# Substitutions in a Nanobody Against a Nucleotidyltransferase Domain Protein

The target was a polymerase beta nucleotidyltransferase domain-containing protein from Bacteroidales; the binder was a nanobody. Residues are numbered sequentially along each chain shown, not by an antibody scheme.

Target sequence: MYGLSDTVITDICSVFRSFPNIDKVLIFGSRAKGTYSEGSDIDLAAVGENITFNQLMDINIQIEDLGLLYKVDVVDYNKNVGTPIGEHIDRVGLLFYEKQ

Starting binder sequence: QVQLQESGGGLVQAGGSLRLSCTASGRTSSIRLMGWFRQAPGKDREFVAAILLSRGTTDNAGSVKGRFTISRDNAKNTVYLQMNSLKPEDTAVYYCAAHARSGRRTGIKYDYWGQGTQVTVSS

Structure prediction before any mutation:
């Protein structure tokens, strides 16, 4: 799914599961558009209440510690509303993770 | 086992600019996040800006948004704080801080701090 193995998706989702204020995560960029190559980044937008910068950095660091072969970028959706990145997420974003 | 050294502080007129540098030494490969904090006399230390070293992701405190920019040069183990449009209320001691991975700890905690550099903005 999105050119990623179930193991990669499951490992990334396990990081988000430890943050109860994150309701869902959207994938965007080339993997959401279906224009990705093998080494394409994994671009993620977290949707939740009161996501702090420190939480976002903790998430990014925990994902790095998974040792994946991909660059994974996680942004706060609410901080990007009305920006070019936010408009891109609105246009192409697909569900990657949902709490529960 | 990480040492941080700030430089670039000084006296500047309101509306002016300064660039602070913070160079890390020691076990620098363990550093994941670096930031700037400041403390004015009689006030609590406050967050200014931070950067994730692996990706260059940044955040700024609302009070400095649009005026201050944090950046990195990983080859030099250095982060910078470009401070533009300085105001007298920016007067403070500026501290560099680092979060390093240690063991299996989660959460962000700035374990390493520099000695600080004085920035004084005259009106």
């Amino acid at each position: 799914m999105y050119g990623l193995s179930d193991t990669v998706i499951t490992d990334i989702c396990s990081v988000f599961r430890s943050f109860p204020n994150i309701d869902k995560v959207l994938i965007f960029g080339s993997r959401a558009k279906g224009t990705y190559s093998e080494g394409s980044d994994i671009d993620l937008a977290a949707v939740g209440e009161n996501i702090t910068f420190n939480q976002l950095m903790d998430i990014n660091i925990q994902i790095e510690d998974l040792g994946l072969l991909y660059k994974v970028d996680v942004v706060d959706y609410n901080k990007n509303v009305g920006t070019p990145i936010g408009e891109h997420i609105d246009r192409v974003g697909l569900l990657f993770y949902e709490k529960q | 086992q990480v040492q941080l050294q700030e430089s670039g502080g000084g006296l500047v007129q309101a509306g002016g600019s300064l660039r602070l540098s913070c160079t890390a030494s020691g076990r620098t490969s363990s550093i994941r996040l670096m930031g700037w904090f400041r403390q004015a006399p009689g006030k609590d230390r406050e967050f200014v800006a931070a950067i994730l070293l692996s990706r260059g992701t940044t955040d700024n405190a609302g009070s400095v948004k649009g005026r201050f920019t944090i950046s990195r040069d990983n080859a030099k183990n250095t982060v910078y704080l470009q401070m533009n449009s300085l105001k007298p209320e920016d007067t403070a001691v500026y501290y560099c801080a680092a979060h390093a991975r240690s063991g299996r700890r989660t959460g962000i905690k700035y374990d390493y701090w520099g000695q600080g550099t004085q920035v004084t903005v005259s009106s």

Every structure and every binding effect reported here was computed, not measured.

1. In the R105Q + T106P variant, recognition of the target was predicted to be better than in the starting design. Both positions lie in CDR3. Binder residue 105 had no steady contact with the target as arginine and gained none as glutamine, while residue 106 stayed at the edge of target residues D58 and Q62 throughout. The one new contact was a hydrogen bond from the backbone of binder G103 to target D65. That bond may have contributed, but the contacts explained little of the gain, and the two substitutions were not separated. The variant became the working design.

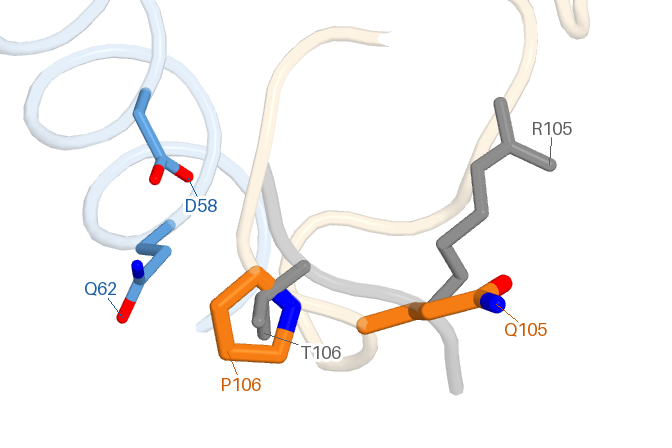
Close-up of R105Q + T106P, with the old side chains in gray, the new ones in orange and target residues D58 and Q62 in blue. Only one of the repeated predictions is pictured each time, with dashes for its possible hydrogen bonds; the text follows the consensus of the predictions, so the two can differ.

2. Introducing R32I + G107D into the binder sharply decreased its predicted affinity for the target. In the working design, R32 in CDR1 packed against target I61 and formed salt bridges with target E64 and D65, while the backbone of G107 in CDR3 hydrogen-bonded to target D58. The model of the variant was too uncertain for its new contacts to be read. A likely reason is that isoleucine, having no charge, could not pair with the two acidic target residues. The share owed to G107D was unknown. The working design was kept.

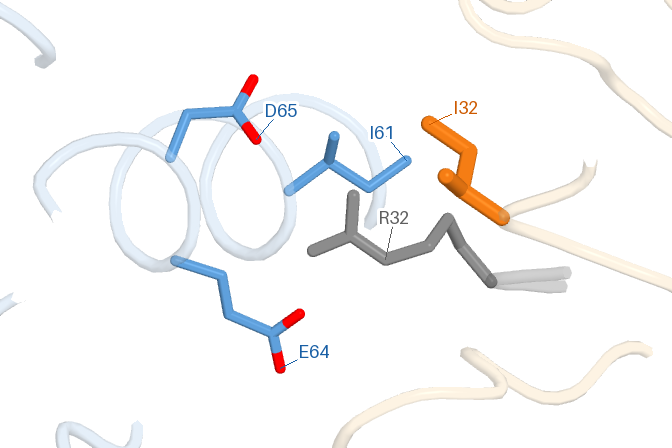
Close-up of R32I with target residues I61, E64 and D65.

3. R55K + R104G may render the binder, relative to the working design, about equally potent at binding the target, according to the predictions. In CDR2, R55 had packed on target K71 and D73 and hydrogen-bonded to the backbone of target V72. K55 kept the bond to V72, added one to target N60 and formed a salt bridge with D73. Binder residue 104, in CDR3, only grazed target D65 before and after, and binder L52 lost its packing on target N60. The even result may reflect the positive charge that arginine and lysine share. The working design was unchanged, with R55 and R104 in place.

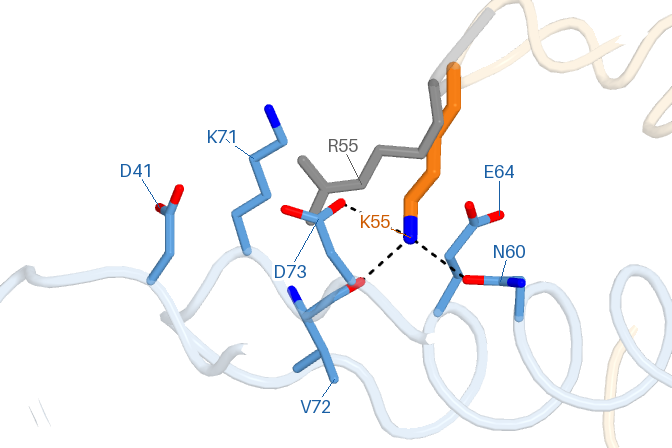
Close-up of R55K with target residues N60, K71, V72 and D73 among those drawn.

4. Variant G103R + I108L behaved as a severely compromised binder in the predictions. Both positions are in CDR3. The backbone hydrogen bond from G103 to target D65 disappeared, and R103 merely skirted that residue. I108 had packed on target N54, M57 and D58; L108 kept the last two but lost N54. In CDR2, binder R55 also lost its packing on target D73. Leucine is as nonpolar as isoleucine but branches differently, so a poorer fit at 108 was one possible reason. The pairing left the blame undivided, and the working design stood.

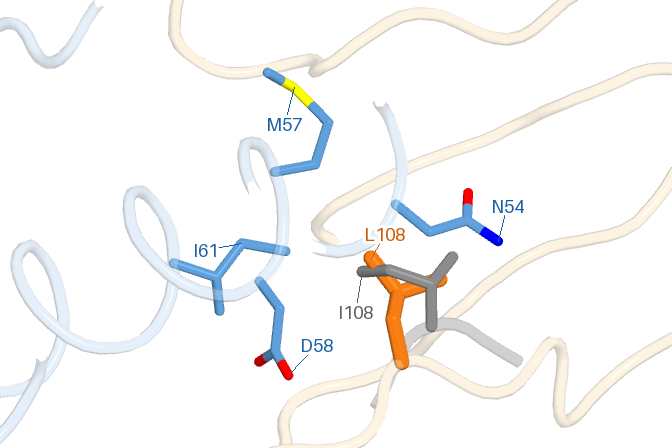
Close-up of I108L with target residues N54, M57, D58 and I61.

5. In the R32M + D59S variant, recognition of the target was predicted to be far poorer. R32 again gave up its packing on target I61 and its salt bridges with target E64 and D65. In CDR2, D59 had packed on target F53. No dependable pose emerged for the variant, so the contacts of M32 and S59 could not be judged. Methionine is long and flexible but uncharged, which probably left the acidic pair on the target without a partner. Any separate effect of D59S was hidden. The working design did not change.

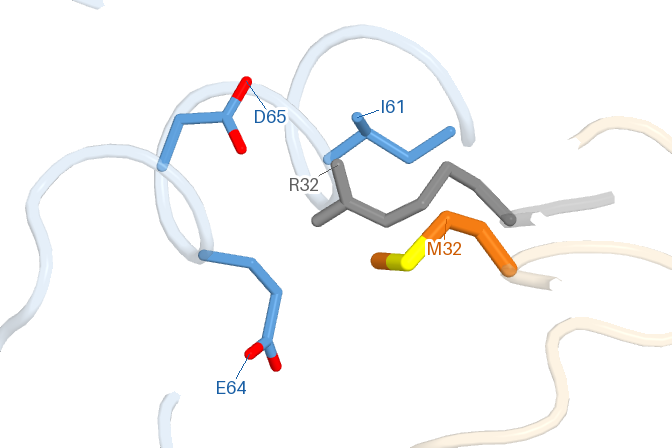
Close-up of R32M with target residues I61, E64 and D65.

6. Introducing R32P + G107V into the binder greatly decreased its predicted affinity for the target. The substitutions removed the arginine that bridged target E64 and D65 and altered the glycine whose backbone hydrogen-bonded to target D58. Once more the modelled pose was unreliable, and the new contacts remained unknown. Proline, like the isoleucine and methionine tried earlier at 32, carries no charge to offer the acidic residues, which may explain much of the loss. Valine at 107 could have added to it. The working design was retained.

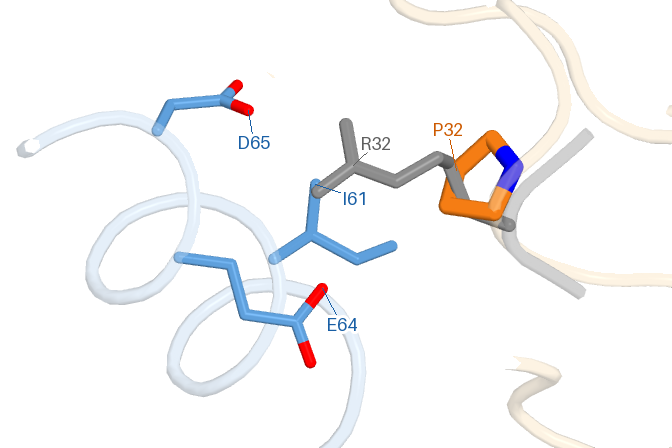
Close-up of R32P with target residues I61, E64 and D65.

7. R55I + G107Y may render the binder, relative to the working design, far less potent at binding the target, the predictions indicated. R55 had packed on target K71 and D73 and hydrogen-bonded to the backbone of V72, while the backbone of G107 held target D58. The variant's pose could not be trusted, so neither replacement's contacts were known. Tyrosine is much larger than glycine, and crowding at 107 was a plausible cause. R55I may also have contributed. The working design carried on unaltered.

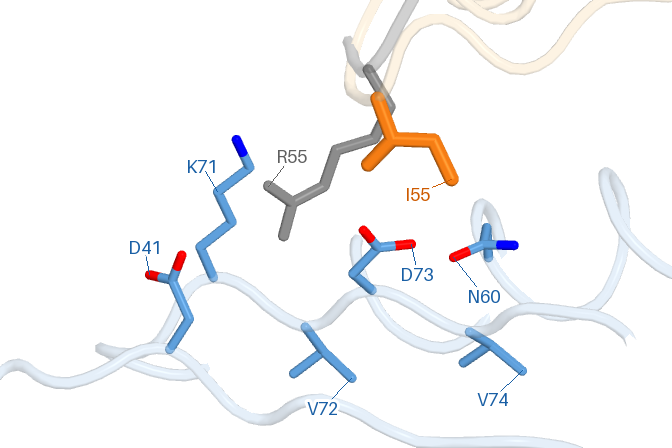
Close-up of R55I with target residues N60, K71, V72 and D73 among those drawn.

8. Variant R55L + P106T behaved as an improved binder in the predictions. L55 packed on target N60, K71 and D73, giving up the hydrogen bond that R55 had made to the backbone of V72. T106 stayed at the margin of target D58 and Q62, as P106 had. Elsewhere in CDR3, R101 gained packing on target I61 and a salt bridge with target D65, while the backbone bond from G103 to D65 was lost. Leucine's nonpolar side chain may have suited close packing at 55, although P106T could have helped. The variant became the working design, with threonine restored at 106.

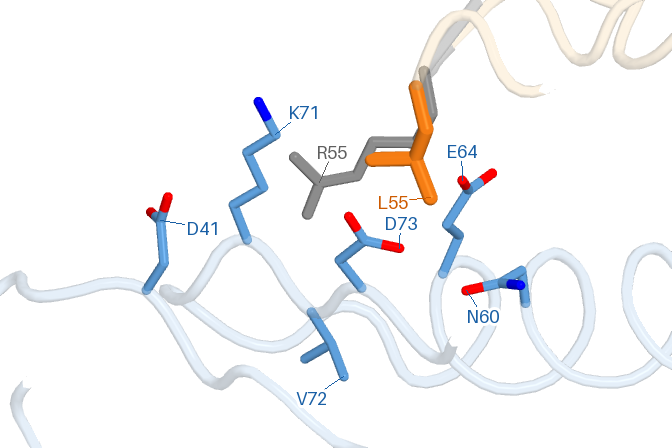
Close-up of R55L with target residues N60, K71, V72 and D73 among those drawn.

9. In the R101I + T106S variant, recognition of the target was predicted to be poorer. I101 made no steady contact with the target, whereas R101 had packed on target I61 and bridged D65. S106 still grazed target D58 but no longer reached Q62. Isoleucine cannot form a salt bridge, and the lost charge pairing at 101 was the likelier reason, though T106S was not tested apart from it. The working design was kept.

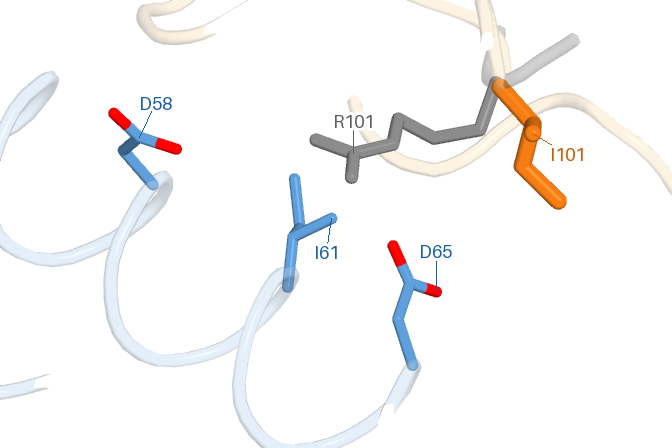
Close-up of R101I with target residues D58, I61 and D65.

10. Introducing L55Q + T57L into the binder decreased its predicted affinity for the target. Both positions are in CDR2. Q55 hydrogen-bonded to target N60 and to the backbone of target V72 and still packed on D73, but it lost the packing that L55 had made on K71. Binder residue 57 packed on target M57 both as threonine and as leucine. The polar glutamine may have been a poorer match than leucine for this packed spot, despite its added hydrogen bonds. T57L could not be cleared of a part in the loss. The working design remained in place.

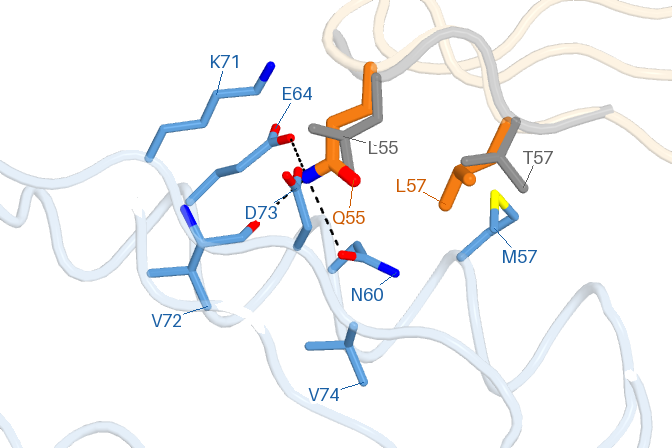
Close-up of L55Q + T57L with target residues M57, N60, K71, V72 and D73 among those drawn.

11. L55I + R101F may render the binder, relative to the working design, far less potent at binding the target, by prediction. I55 kept only the packing on target K71, losing target N60 and D73. F101 had no steady contact, so the packing of R101 on target I61 and its salt bridge with D65 were both gone. Phenylalanine is bulky and aromatic but uncharged, and could not replace that bridge, which may account for part of the drop. The two changes could not be weighed separately. The working design was not replaced.

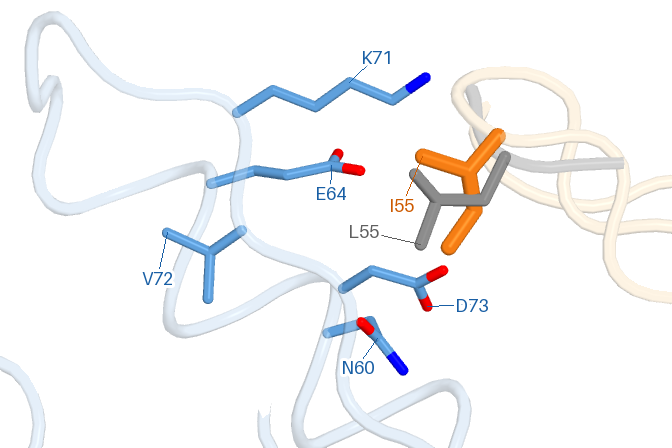
Close-up of L55I with target residues N60, K71, V72 and D73 among those drawn.

12. Variant T58W + T106S behaved as a binder roughly equivalent to the working design in the predictions. In CDR2, residue 58 only brushed target F53, as threonine and as tryptophan alike. S106 stayed near target D58 and Q62, much as T106 had. A new salt bridge appeared between binder D59 and target K79, with no overall benefit in the prediction. Position 58 probably lay too far out for the larger aromatic side chain to matter much. The result also suggested that T106S was tolerated, unless the two substitutions offset each other. The working design was left as it was.

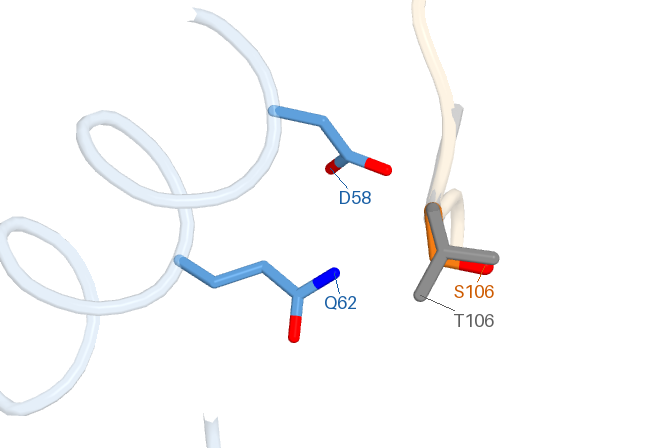
Close-up of T106S with target residues D58 and Q62.

13. In the G103P + R104G variant, recognition of the target was predicted to be better. Neither CDR3 position touched the target steadily before or after the change, and the salt bridge between binder R101 and target D65 was lost. The contacts therefore did not explain the gain. Proline restricts the backbone and glycine frees it, so an altered loop shape was a possible reason, but an unproven one. The pair was carried forward together as the new working design.

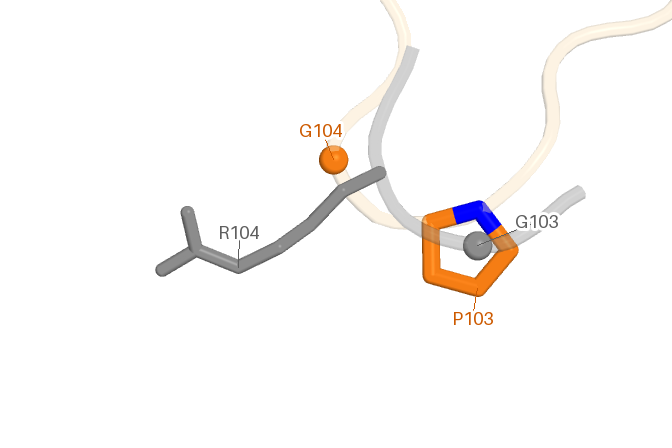
Close-up of G103P + R104G, where no target residue lies close enough to be drawn.

14. Introducing I31T + L55K into the binder decreased its predicted affinity for the target. Residue 31, in CDR1, had no steady contact with the target either as isoleucine or as threonine. K55 hydrogen-bonded to the backbone of target V72 but lost the packing of L55 on target N60, K71 and D73. The loss probably came mainly from position 55, where a charged side chain replaced a nonpolar one that had packed well. The working design kept I31 and L55.

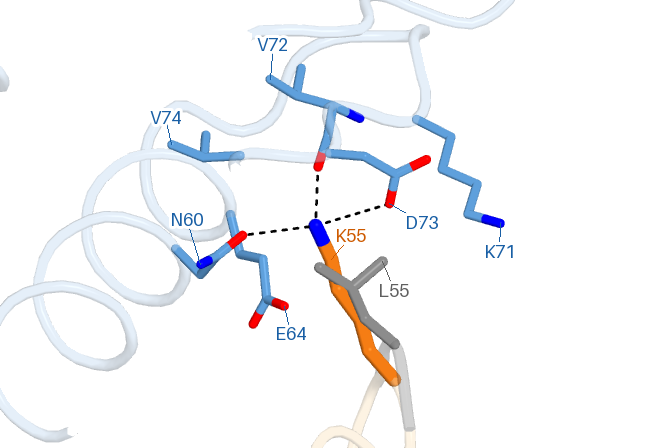
Close-up of L55K with target residues N60, K71, V72 and D73 among those drawn.

15. S54Y + I108L may render the binder, relative to the working design, far less potent at binding the target, the predictions suggested. In CDR2, S54 had hydrogen-bonded to target E64; Y54 packed on E64 and K71 instead. L108 again lost target N54 while keeping M57 and D58. Other contacts shifted too: binder L33 lost target F53, T106 lost Q62, and R101 exchanged its salt bridge with D58 for one with D65. Tyrosine's bulk may have disturbed the neighboring contacts, but I108L was an equally open suspect. The working design held.

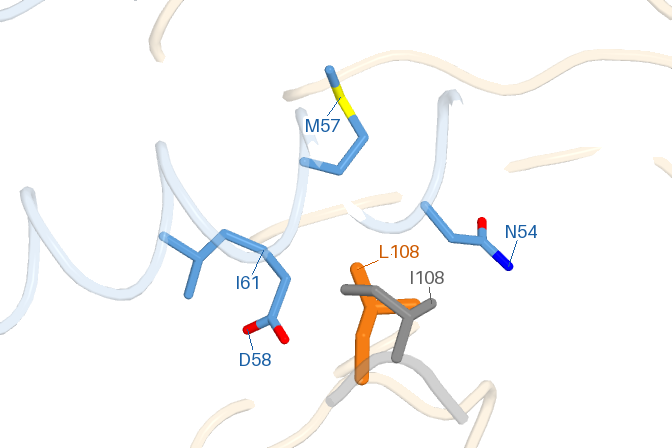
Close-up of I108L with target residues N54, M57, D58 and I61.

16. Variant R32W + L55Q behaved as a badly compromised binder in the predictions. R32 had packed on target I61 and bridged E64 and D65, and L55 had packed on target N60, K71 and D73. No reliable pose was obtained, so the replacements' contacts were unknown. L55Q had accompanied a smaller predicted loss in an earlier round, which pointed to R32W as the heavier burden here. Tryptophan is large and aromatic but has no charge for the acidic pair. The working design was again retained.

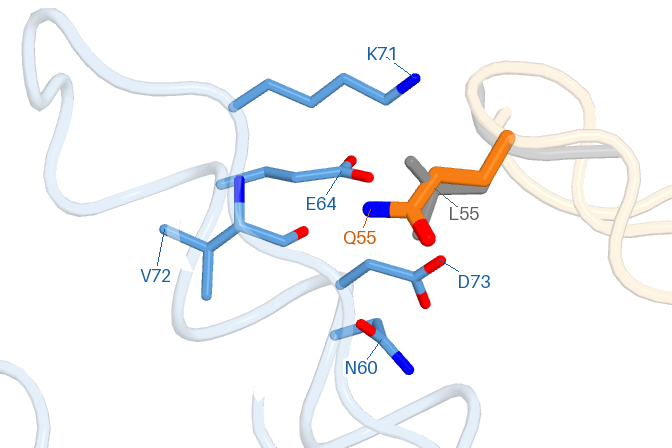
L55Q, with the variant laid onto the earlier design's pose, and target residues N60, E64, K71, V72 and D73.

17. In the L55K + T106P variant, recognition of the target was predicted to be poorer. K55 hydrogen-bonded to target N60 and to the backbone of V72, and formed a salt bridge with D73. P106 only skimmed target D58 and Q62, whereas T106 had packed on Q62. Binder P103 gained packing on target D65, but R101 lost its salt bridge with D58. Lysine's polar contacts may not have repaid the loss of leucine's nonpolar packing, although T106P could have shared in the decline. The working design was unchanged.

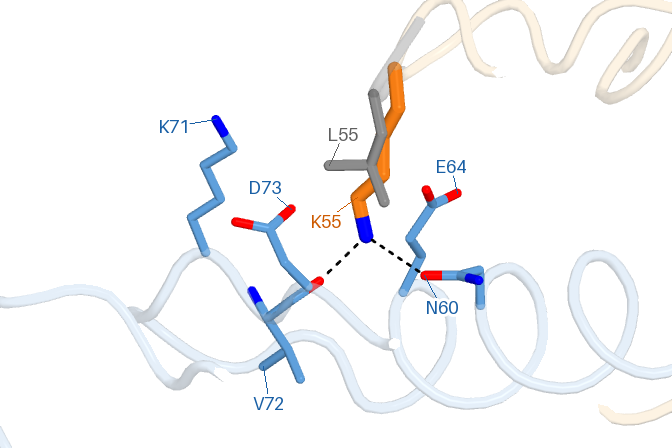
Close-up of L55K with target residues N60, E64, K71, V72 and D73.

18. Introducing D59M + R101M into the binder strongly decreased its predicted affinity for the target. M59 still packed on target F53, as D59 had. M101 only grazed target D65, losing the salt bridge of R101 with D58 and its packing on I61, and binder T106 lost its packing on Q62. Methionine's lack of charge at 101 was the likelier reason, since the contact at 59 survived. The working design was kept.

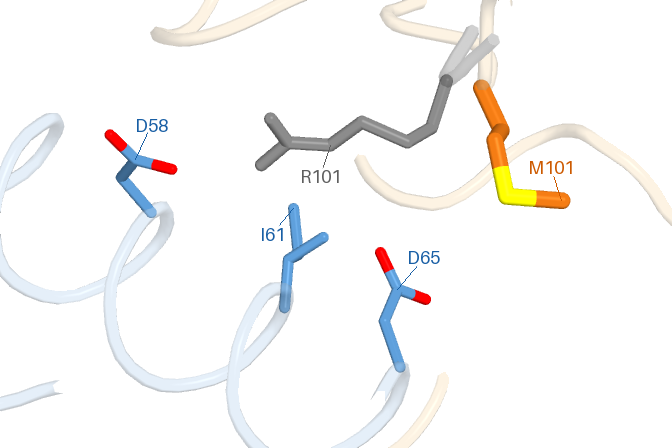
Close-up of R101M with target residues D58, I61 and D65.

The best design overall was therefore the one adopted with G103P + R104G. It differed from the starting binder by R55L, G103P, R104G and R105Q, with the original threonine at 106, and was predicted to bind far better than the start.

Final binder sequence: QVQLQESGGGLVQAGGSLRLSCTASGRTSSIRLMGWFRQAPGKDREFVAAILLSLGTTDNAGSVKGRFTISRDNAKNTVYLQMNSLKPEDTAVYYCAAHARSPGQTGIKYDYWGQGTQVTVSS

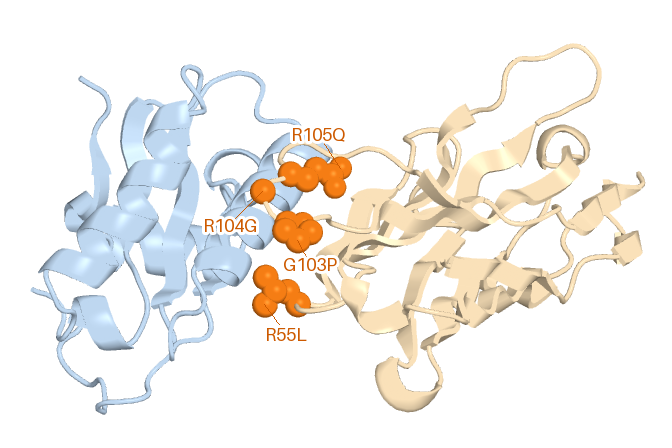
The whole final complex, with the target in pale blue, the binder in pale orange and the side chains that differ from the start as orange spheres.

What this target wants from a binder, as far as the predictions show, is positive charge facing its acidic residues, set around a nonpolar core. They favor arginine at binder position 32, facing target E64 and D65: four uncharged replacements all came with large predicted losses, though always beside a second substitution. They also favor arginine at 101, which can reach target D58 or D65; isoleucine, phenylalanine and methionine there all accompanied losses.

The nonpolar core is formed by binder L33, A50, L52 and I108 against target F53, M57, I61 and N54. Only I108 was varied, and leucine there twice accompanied a large loss, so isoleucine is the safer choice. At 55, leucine is favored for packing on target N60, K71 and D73. Lysine, glutamine and isoleucine each coincided with a poorer result once leucine was in place, even where they made new polar contacts.

Position 107 appears to need glycine, whose backbone bonds to target D58; aspartate, valine and tyrosine all appeared in much poorer variants. Serine at 54 is best kept small, on the evidence of one paired test. At 103 and 104, proline and glycine are favored as a pair, for reasons the contacts do not show. Positions 58 and 106 seem more forgiving, at least toward tryptophan and serine respectively. The main things to avoid are losing the arginines at 32 and 101, adding a side chain at 107, and trading the packing at 55 for hydrogen bonds.